The target is a VCBS domain-containing protein from Gammaproteobacteria, possibly a single domain of it.

Target sequence: MDVDGKDADNTFRTDVAAVAHPTEGAPLGSLTITEGGAWTYNVDNSKVEYLGEGETKVETFVVKSVDGTEHTVTVTITGTNDKAIISGDAEGAVTEGNGNIVLSDSGTLTAVDVDGKDADNTFRTDVAAVAHPTEGAPLGSLTITEGGAWTYNVDNSKVEYLGEGETKVETFVVKSVDGTEHTVTVTITGTNDKRDHQRRCRGRSDRGQWQHRPE

Starting minibinder sequence: SKEEQKKQKKIFYELLEEFVKKEDINKEELLKAAAKIAKEYGLNLKATQEQMEQYYEIIMKNIEGKSKEETKKFYKDYLKNLEEKRKALEQ

This is the structural model for those sequences.
């Protein structure tokens, strides 16, 4: 007695029957099985994102060995807090201008989960401004859409105190719908006309404060 | 990438500059132009239109109640600031 015929006893048909659940309906995923009985389950993450933390959906499949014996494979999908990966443009910049204008910049963030993509409506629209310990709250404001489009605005009058090349960095925290945080920073750069005036002779008509500029 | 982000900002500034030069921004025309630009450069359509609408709304808020002369000055100063930001990106 040499070979015991184990191969035939453990051989499976590769056709798989999905079983509809009475209240939850047909399985959202699919199951494949090898003739050796190794099975793999796959489901698009987008189809199960509706499951909250700890919520479950049970999916049932029937497979057969070659002798016709039925075996039930049950797959339980459990919702998790898969942290989104946030990428994209998280850096804004504005430069002091002239007049009573608004300074603006914008960018786009994308949030996807670890196993796939989540396209629309992936961000919360509430934004937290981060107060600087010595400079206080940001002078400007940032808004973000559910799609990750953000816009920053600040009145030019509020940043006129910045000298040439002087900067102020303003920080905002946004969140994907799963609570993953991401920081947007906006750099405000000031201007200073006085250096241009100092490049000219001051004993006559064409220097800063004692020279007329065209208006 | 950082380079792609700069190109996107440059495209947005150029679009805004074109409309601000008219000194009378039509929202529907701006959003149509935003959609065209999004298709041309492979940008997210929804995000692009949302950003342009946000620019429109903040501009309108800032000129609300201003005289024709004050509005013209706002557009002139705003346009100059946009041009400077765009040039800074090109460096």
């Amino acid at each position: 007695m040499d070979v015991d015929g184990k191969d035939a006893d453990n051989t499976f048909r590769t056709d798989v029957a999905a079983v509809a659940h009475p209240t939850e309906g047909a399985p959202l995923g699919s199951l494949t099985i090898t003739e050796g009985g190794a099975w793999t389950y796959n489901v698009d993450n987008s189809k199960v994102e509706y499951l909250g933390e700890g919520e479950t959906k049970v999916e049932t499949f029937v497979v057969k060995s070659v002798d016709g014996t039925e075996h039930t494979v049950t797959v339980t999908i459990t919702g998790t807090n898969d942290k989104a990966i946030i990428s994209g443009d998280a850096e804004g910049a504005v430069t002091e201008g002239n007049g009573n204008i608004v300074l603006s910049d914008s960018g786009t963030l994308t949030a996807v989960d670890v196993d796939g993509k989540d396209a629309d409506n992936t961000f919360r629209t509430d934004v937290a401004a981060v107060a600087h310990p010595t400079e206080g709250a940001p002078l400007g404001s940032l808004t973000i859409t559910e799609g990750g489009a953000w816009t920053y605005n600040v009145d030019n009058s509020k940043v006129e105190y910045l000298g040439e090349g002087e900067t102020k960095v303003e920080t905002f925290v946004v969140k994907s719908v799963d609570g993953t945080e991401h920081t947007v920073t906006v750099t405000i750069t000031g201007t200073n006309d006085k250096r241009d005036h100092q490049r000219r002779c001051r004993g006559r008509s064409d220097r800063g404060q004692w020279q007329h500029r065209p208006e | 990438s950082k380079e792609e982000q700069k190109k996107q900002k440059k495209i947005f500034y150029e679009l805004l500059e074109e409309f601000v030069k008219k000194e009378d921004i039509n929202k529907e025309e701006l959003l149509k132009a935003a959609a065209k630009i999004a298709k041309e450069y492979g940008l997210n359509l929804k995000a692009t239109q949302e950003q342009m609408e946000q620019y429109y709304e903040i501009i309108m808020k800032n000129i609300e109640g201003k005289s024709k002369e004050e509005t013209k000055k706002f557009y002139k100063d705003y346009l100059k600031n946009l041009e400077e930001k765009r040039k800074a990106l090109e460096q």

All structures and binding effects described here are computed predictions, and none has been measured.

## Round 1: position 50

Mutating the binder's glutamate 50 to histidine is predicted to be severely damaging. Glu50, in helix 3, lies against target Thr145 and hydrogen-bonds to it. With histidine, the complex can no longer be modelled reliably, so there are no new contacts to explain the drop. Glu50 stays.

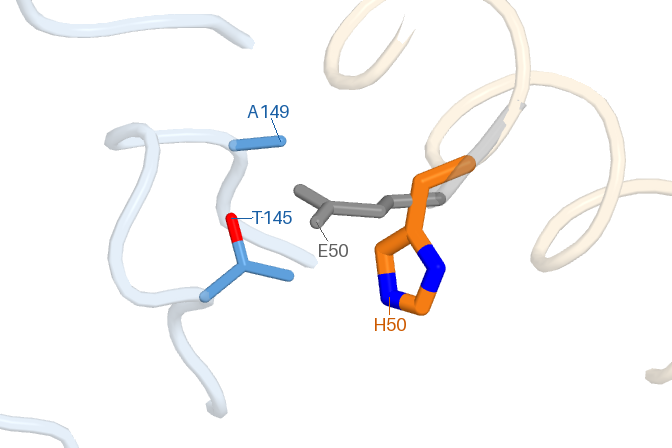
Glutamate 50 to histidine near target Thr145 and Ala149, with the old side chain in gray, the new one in orange and target residues in blue. Throughout, dashed lines are the polar contacts of just the one model drawn; the text follows the consensus of the predictions, so the two can differ.

## Round 2: position 62

Changing asparagine 62 to tyrosine, also in helix 3, gives a binder that ranks better. Asn62 touches only target Val102, whereas tyrosine extends across Ile101, Val102 and Asp155 and hydrogen-bonds to Asp155. A ring with a polar tip may suit this mix of aliphatic and acidic residues, at least in the present sequence. Tyr62 enters the working design.

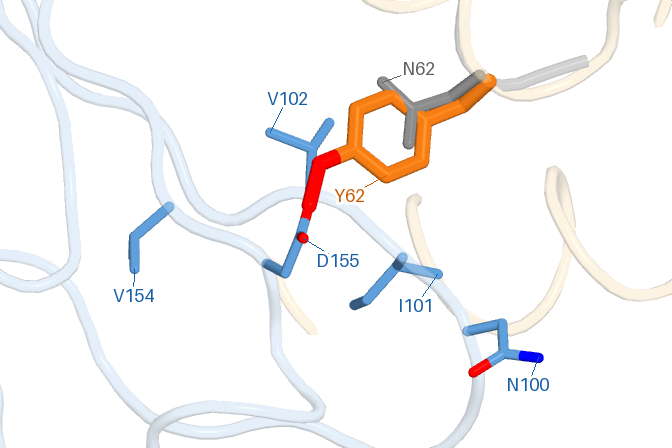
Asparagine 62 to tyrosine, with target Ile101, Val102 and Asp155.

## Round 3: position 85

With lysine 85 to asparagine in helix 4, the binder outperforms the working design in silico. Lys85 hydrogen-bonds to the backbone of target Ser104, while asparagine bonds to both the backbone and side chain of Thr95. Binder Tyr13 picks up the Ser104 backbone, and binder Gln51 loses contact with target Ser106. A short amide able to donate and accept hydrogen bonds plausibly fits better here than a flexible lysine. Asn85 is retained.

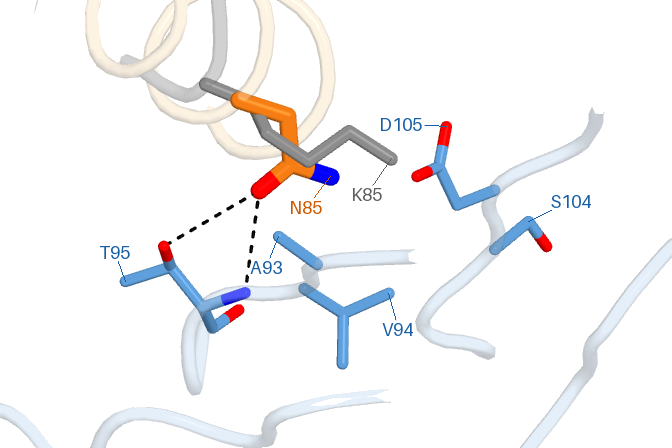
Lysine 85 to asparagine, with target Thr95 and Ser104.

## Round 4: position 50

The mutation of glutamate 50 to aspartate is predicted to be tolerated, without benefit. The shorter acid still rests against target Thr145 but no longer hydrogen-bonds to it, suggesting that this bond contributes little. The working design keeps Glu50.

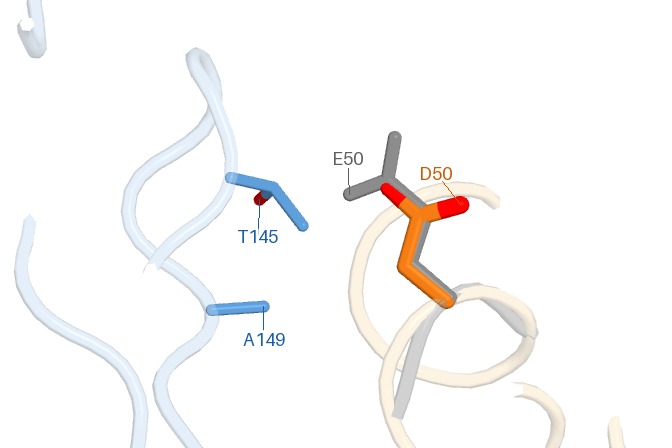
Glutamate 50 to aspartate, with target Thr145 and Ala149.

## Round 5: position 5

In helix 1, glutamine 5 to asparagine is predicted to be advantageous. Both amides contact target Asp89, but the shorter one gives up a hydrogen bond to the Gly88 backbone. Meanwhile, binder Lys9 gains a bond to the backbone of target Ser106. The benefit may therefore come from a small adjustment of the helix, since the contacts of Asn5 itself do not account for it. The mutation is carried forward.

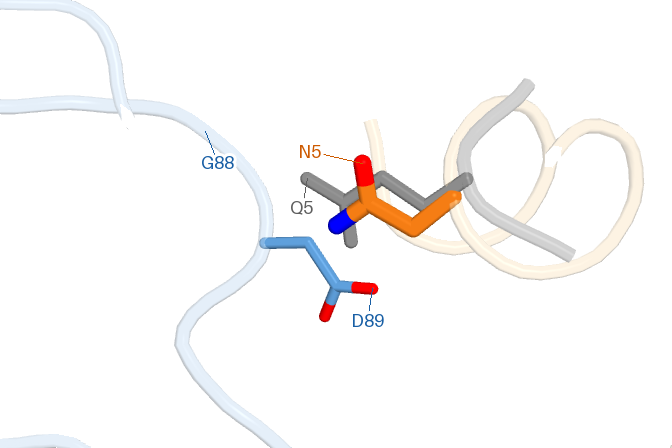
Glutamine 5 to asparagine, with target Gly88 and Asp89.

## Round 6: position 62

Taking tyrosine 62 to tryptophan leaves the ranking essentially unchanged. The indole covers target Ile101, Val102 and Asp155 without tyrosine's hydrogen bond to Asp155, and binder Tyr78 gains a bond to target Ser104. Either aromatic ring appears able to fill this site. Tyr62 remains.

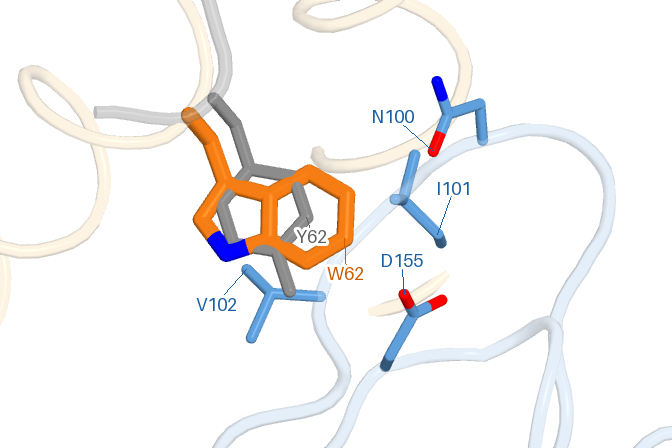
Tyrosine 62 to tryptophan, with target Ile101, Val102 and Asp155.

## Round 7: position 50

A binder with glutamate 50 to leucine performs on a par with the working design in silico. Leucine preserves the contact with target Thr145 while offering neither charge nor hydrogen bonding. Both thus seem dispensable, and their loss is unlikely to explain the histidine result. Leucine is not adopted.

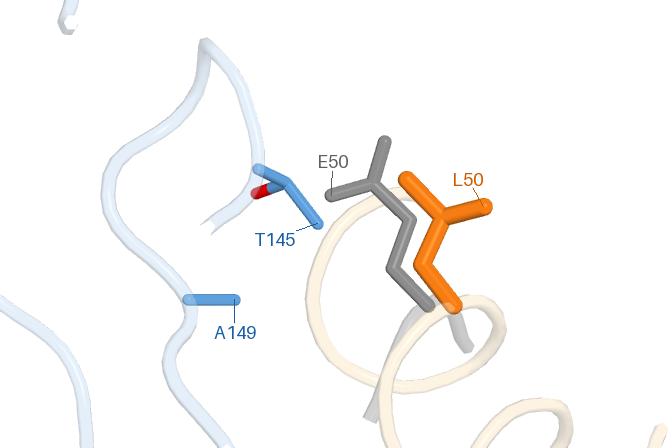
Glutamate 50 to leucine, with target Thr145 and Ala149.

## Round 8: position 62

The variant carrying tyrosine 62 to leucine ranks worse. Leucine reaches target Val102 but loses Ile101 and the hydrogen bond to Asp155, and binder Tyr78 also loses contact with Val102. Hydrophobicity alone seems insufficient, and the branched side chain may unsettle neighbouring packing. The working design keeps tyrosine.

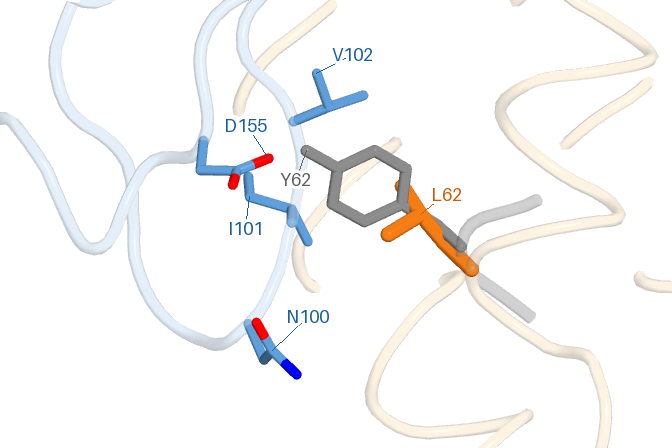
Tyrosine 62 to leucine, with target Ile101, Val102 and Asp155.

## Round 9: position 54

Replacing glutamine 54 with methionine in helix 3 is predicted to be neutral. Gln54 touches and hydrogen-bonds to target Thr151. Methionine spreads over Thr143, Thr145, Ala149, Trp150 and Thr151, so wider nonpolar contact may simply offset the lost bond. Gln54 stays.

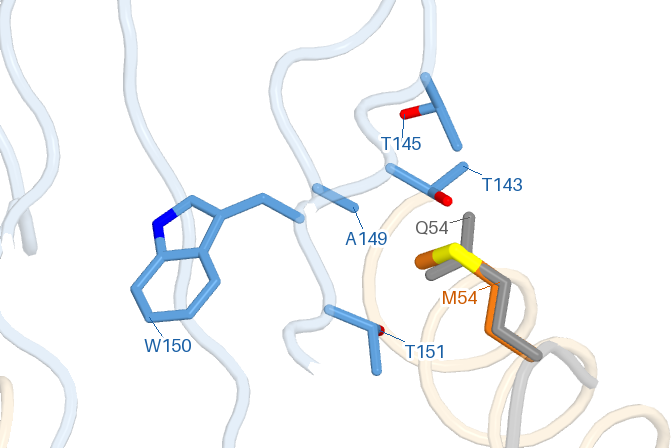
Glutamine 54 to methionine, with target Thr143, Thr145, Ala149, Trp150 and Thr151.

## Round 10: position 51

Glutamine 51 to isoleucine, in helix 3, outperforms the working design in silico. Gln51 touches target Ala149 and hydrogen-bonds to Thr108 and the backbones of Gly107 and Trp150. Isoleucine gives up those bonds and nestles against Ser106, Gly107 and Ala149.

Elsewhere, binder Asn5 bonds to the target Gly88 backbone, binder Phe12 meets target Thr108, and binder Gln54 bonds to target Thr143. The small target residues around position 51 probably leave room for a compact hydrophobic group, which may also help the surrounding interface settle. Ile51 joins the working design.

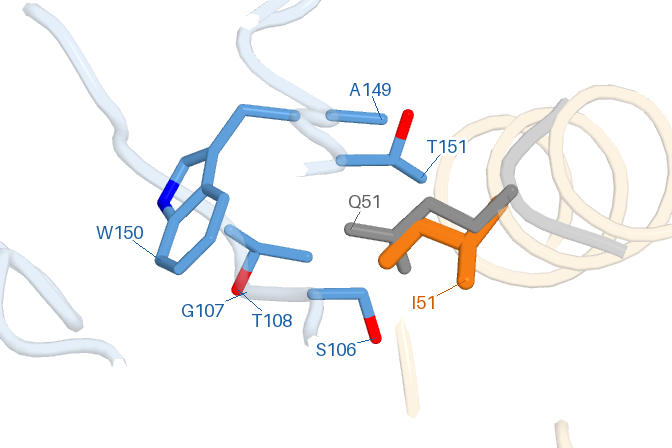
Glutamine 51 to isoleucine, with target Ser106, Gly107, Thr108, Ala149 and Trp150.

## Round 11: position 55

When tyrosine 55 is changed to leucine in helix 3, the binder ranks about the same. Tyr55 lies over target Ser104 and Ser106 and hydrogen-bonds to the backbone and side chain of Ser106. Leucine contacts Thr151 instead. Binder Phe12 also loses target Thr108, and binder Asn85 loses a bond it has by now formed to the target Ser104 backbone. The contacts do not explain why these losses cost so little. Tyr55 is kept.

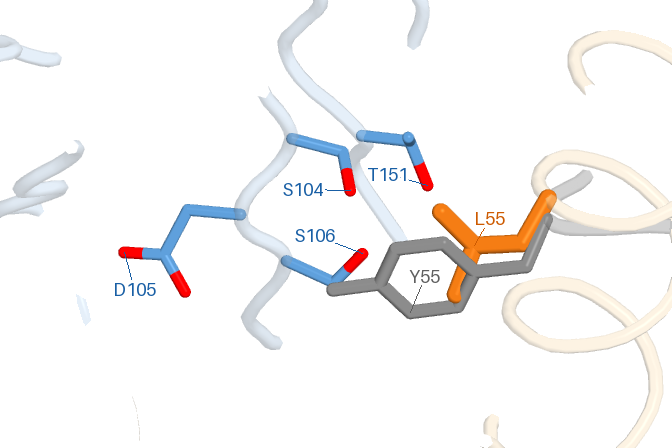
Tyrosine 55 to leucine, with target Ser104, Ser106 and Thr151.

## Round 12: position 80

In helix 4, lysine 80 to leucine is predicted to be tolerated but brings no gain. Lys80 only grazes target Asn98, and leucine makes no persistent contact with the target. The position is probably too peripheral to matter much, and the mutation is set aside.

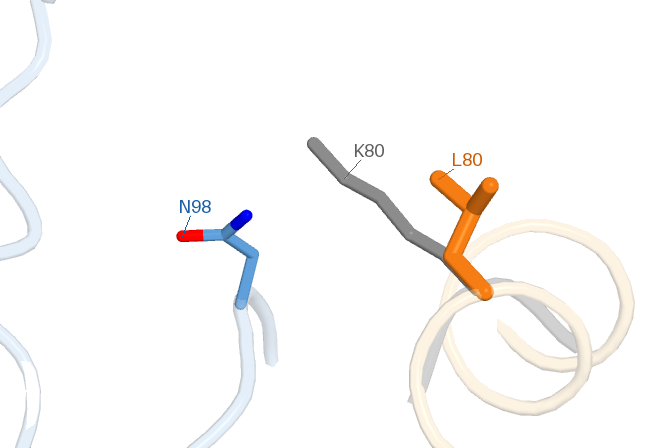
Lysine 80 to leucine, with target Asn98.

## Round 13: position 66

The loop mutation lysine 66 to arginine makes no appreciable difference in silico. Lys66 just brushes target Asn100, whereas arginine lies against it and hydrogen-bonds to its backbone. Binder Ile58 loses contact with target Val102, which may cancel any benefit. Lys66 remains.

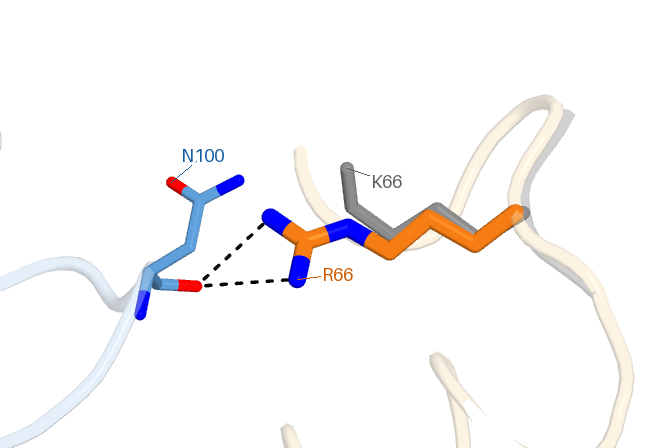
Lysine 66 to arginine, with target Asn100.

## Round 14: position 8

With glutamine 8 to tyrosine in helix 1, the binder ranks level with the working design. Gln8 hydrogen-bonds to target Thr108, while tyrosine finds no lasting partner on the target. Binder Phe12 loses Thr108 as well, suggesting that these contacts carry little weight. Gln8 is retained.

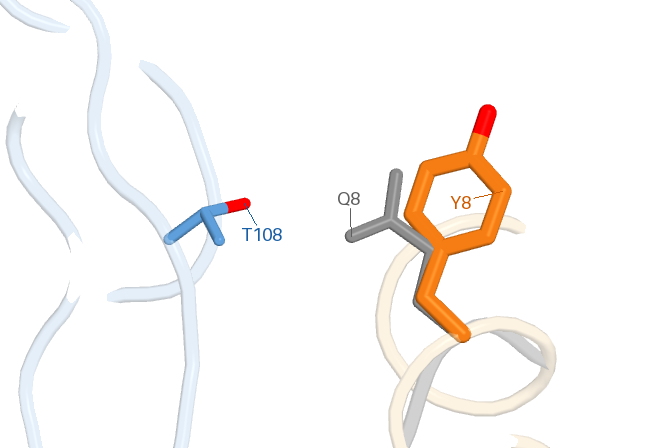
Glutamine 8 to tyrosine, with target Thr108.

## Round 15: position 62

Reverting tyrosine 62 to asparagine is predicted to be tolerated. Asparagine again touches only target Val102, giving up Ile101 and Asp155. The contacts do not explain the contrast with round 2, although the mutations since adopted at binder positions 5, 51 and 85 may have reduced reliance on this site. Tyr62 stays, with its advantage now less certain.

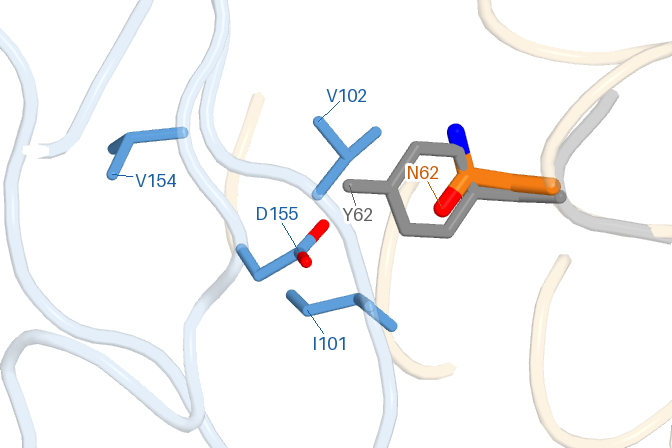
Tyrosine 62 to asparagine, with target Ile101, Val102 and Asp155.

## Round 16: position 78

Tyrosine 78 to phenylalanine, in helix 4, neither outperforms nor underperforms the working design in silico. The ring still rests on target Val102, but the hydrogen bond to Ser104 disappears with the hydroxyl. That bond appears optional. The working design keeps Tyr78.

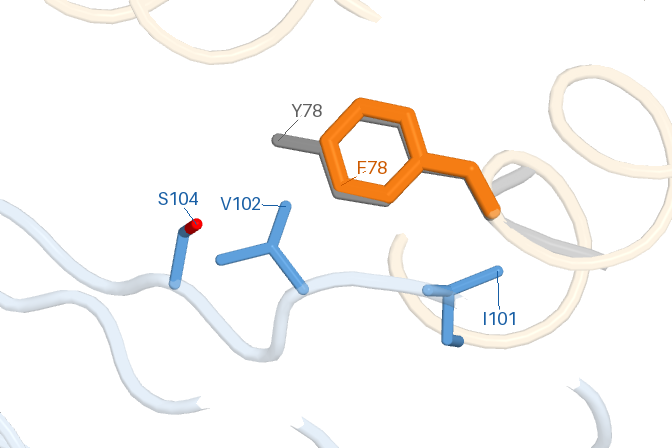
Tyrosine 78 to phenylalanine, with target Val102 and Ser104.

## Final design

The best design is the one reached in round 10, combining glutamine 5 to asparagine, glutamine 51 to isoleucine, asparagine 62 to tyrosine and lysine 85 to asparagine. It ranks far better than the starting binder, and its interface is predicted with confidence.

Final sequence: SKEENKKQKKIFYELLEEFVKKEDINKEELLKAAAKIAKEYGLNLKATQEIMEQYYEIIMKYIEGKSKEETKKFYKDYLKNLEENRKALEQ

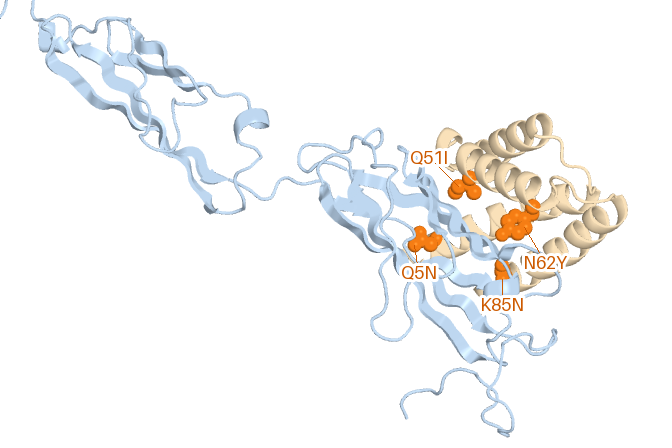
The final complex, with the target in pale blue, the binder in pale orange and side chains that differ from the start as orange spheres.

## What the predictions favor

The modelled interface runs across the target's strands and adjoining loops. The predictions favor a compact hydrophobic residue at binder position 51, against target Ser106, Gly107 and Ala149. They also favor short amides at binder position 5, beside target Gly88 and Asp89, and at position 85, beside the backbones of target Thr95 and Ser104. At binder position 62, tyrosine or tryptophan covers target Ile101, Val102 and Asp155, although asparagine does about as well once the other mutations are present.

Binder Ile58, Phe74 and Tyr78 complete the nonpolar cover around target Val102. In helix 1, binder Lys2 forms a salt bridge with target Glu91, and binder Lys9 with target Asp89 and Asp105. Of these residues only Tyr78 is varied, so the value of the others is inferred from the structure alone.

The substitutions to avoid are histidine at binder position 50, where glutamate, aspartate and leucine all serve, and leucine at position 62. The mutations tried at binder positions 8, 54, 55, 66, 78 and 80 bring no predicted gain. Overall, the predictions appear to favor side chains whose size and shape fit the local surface over those that merely add hydrogen bonds or contacts.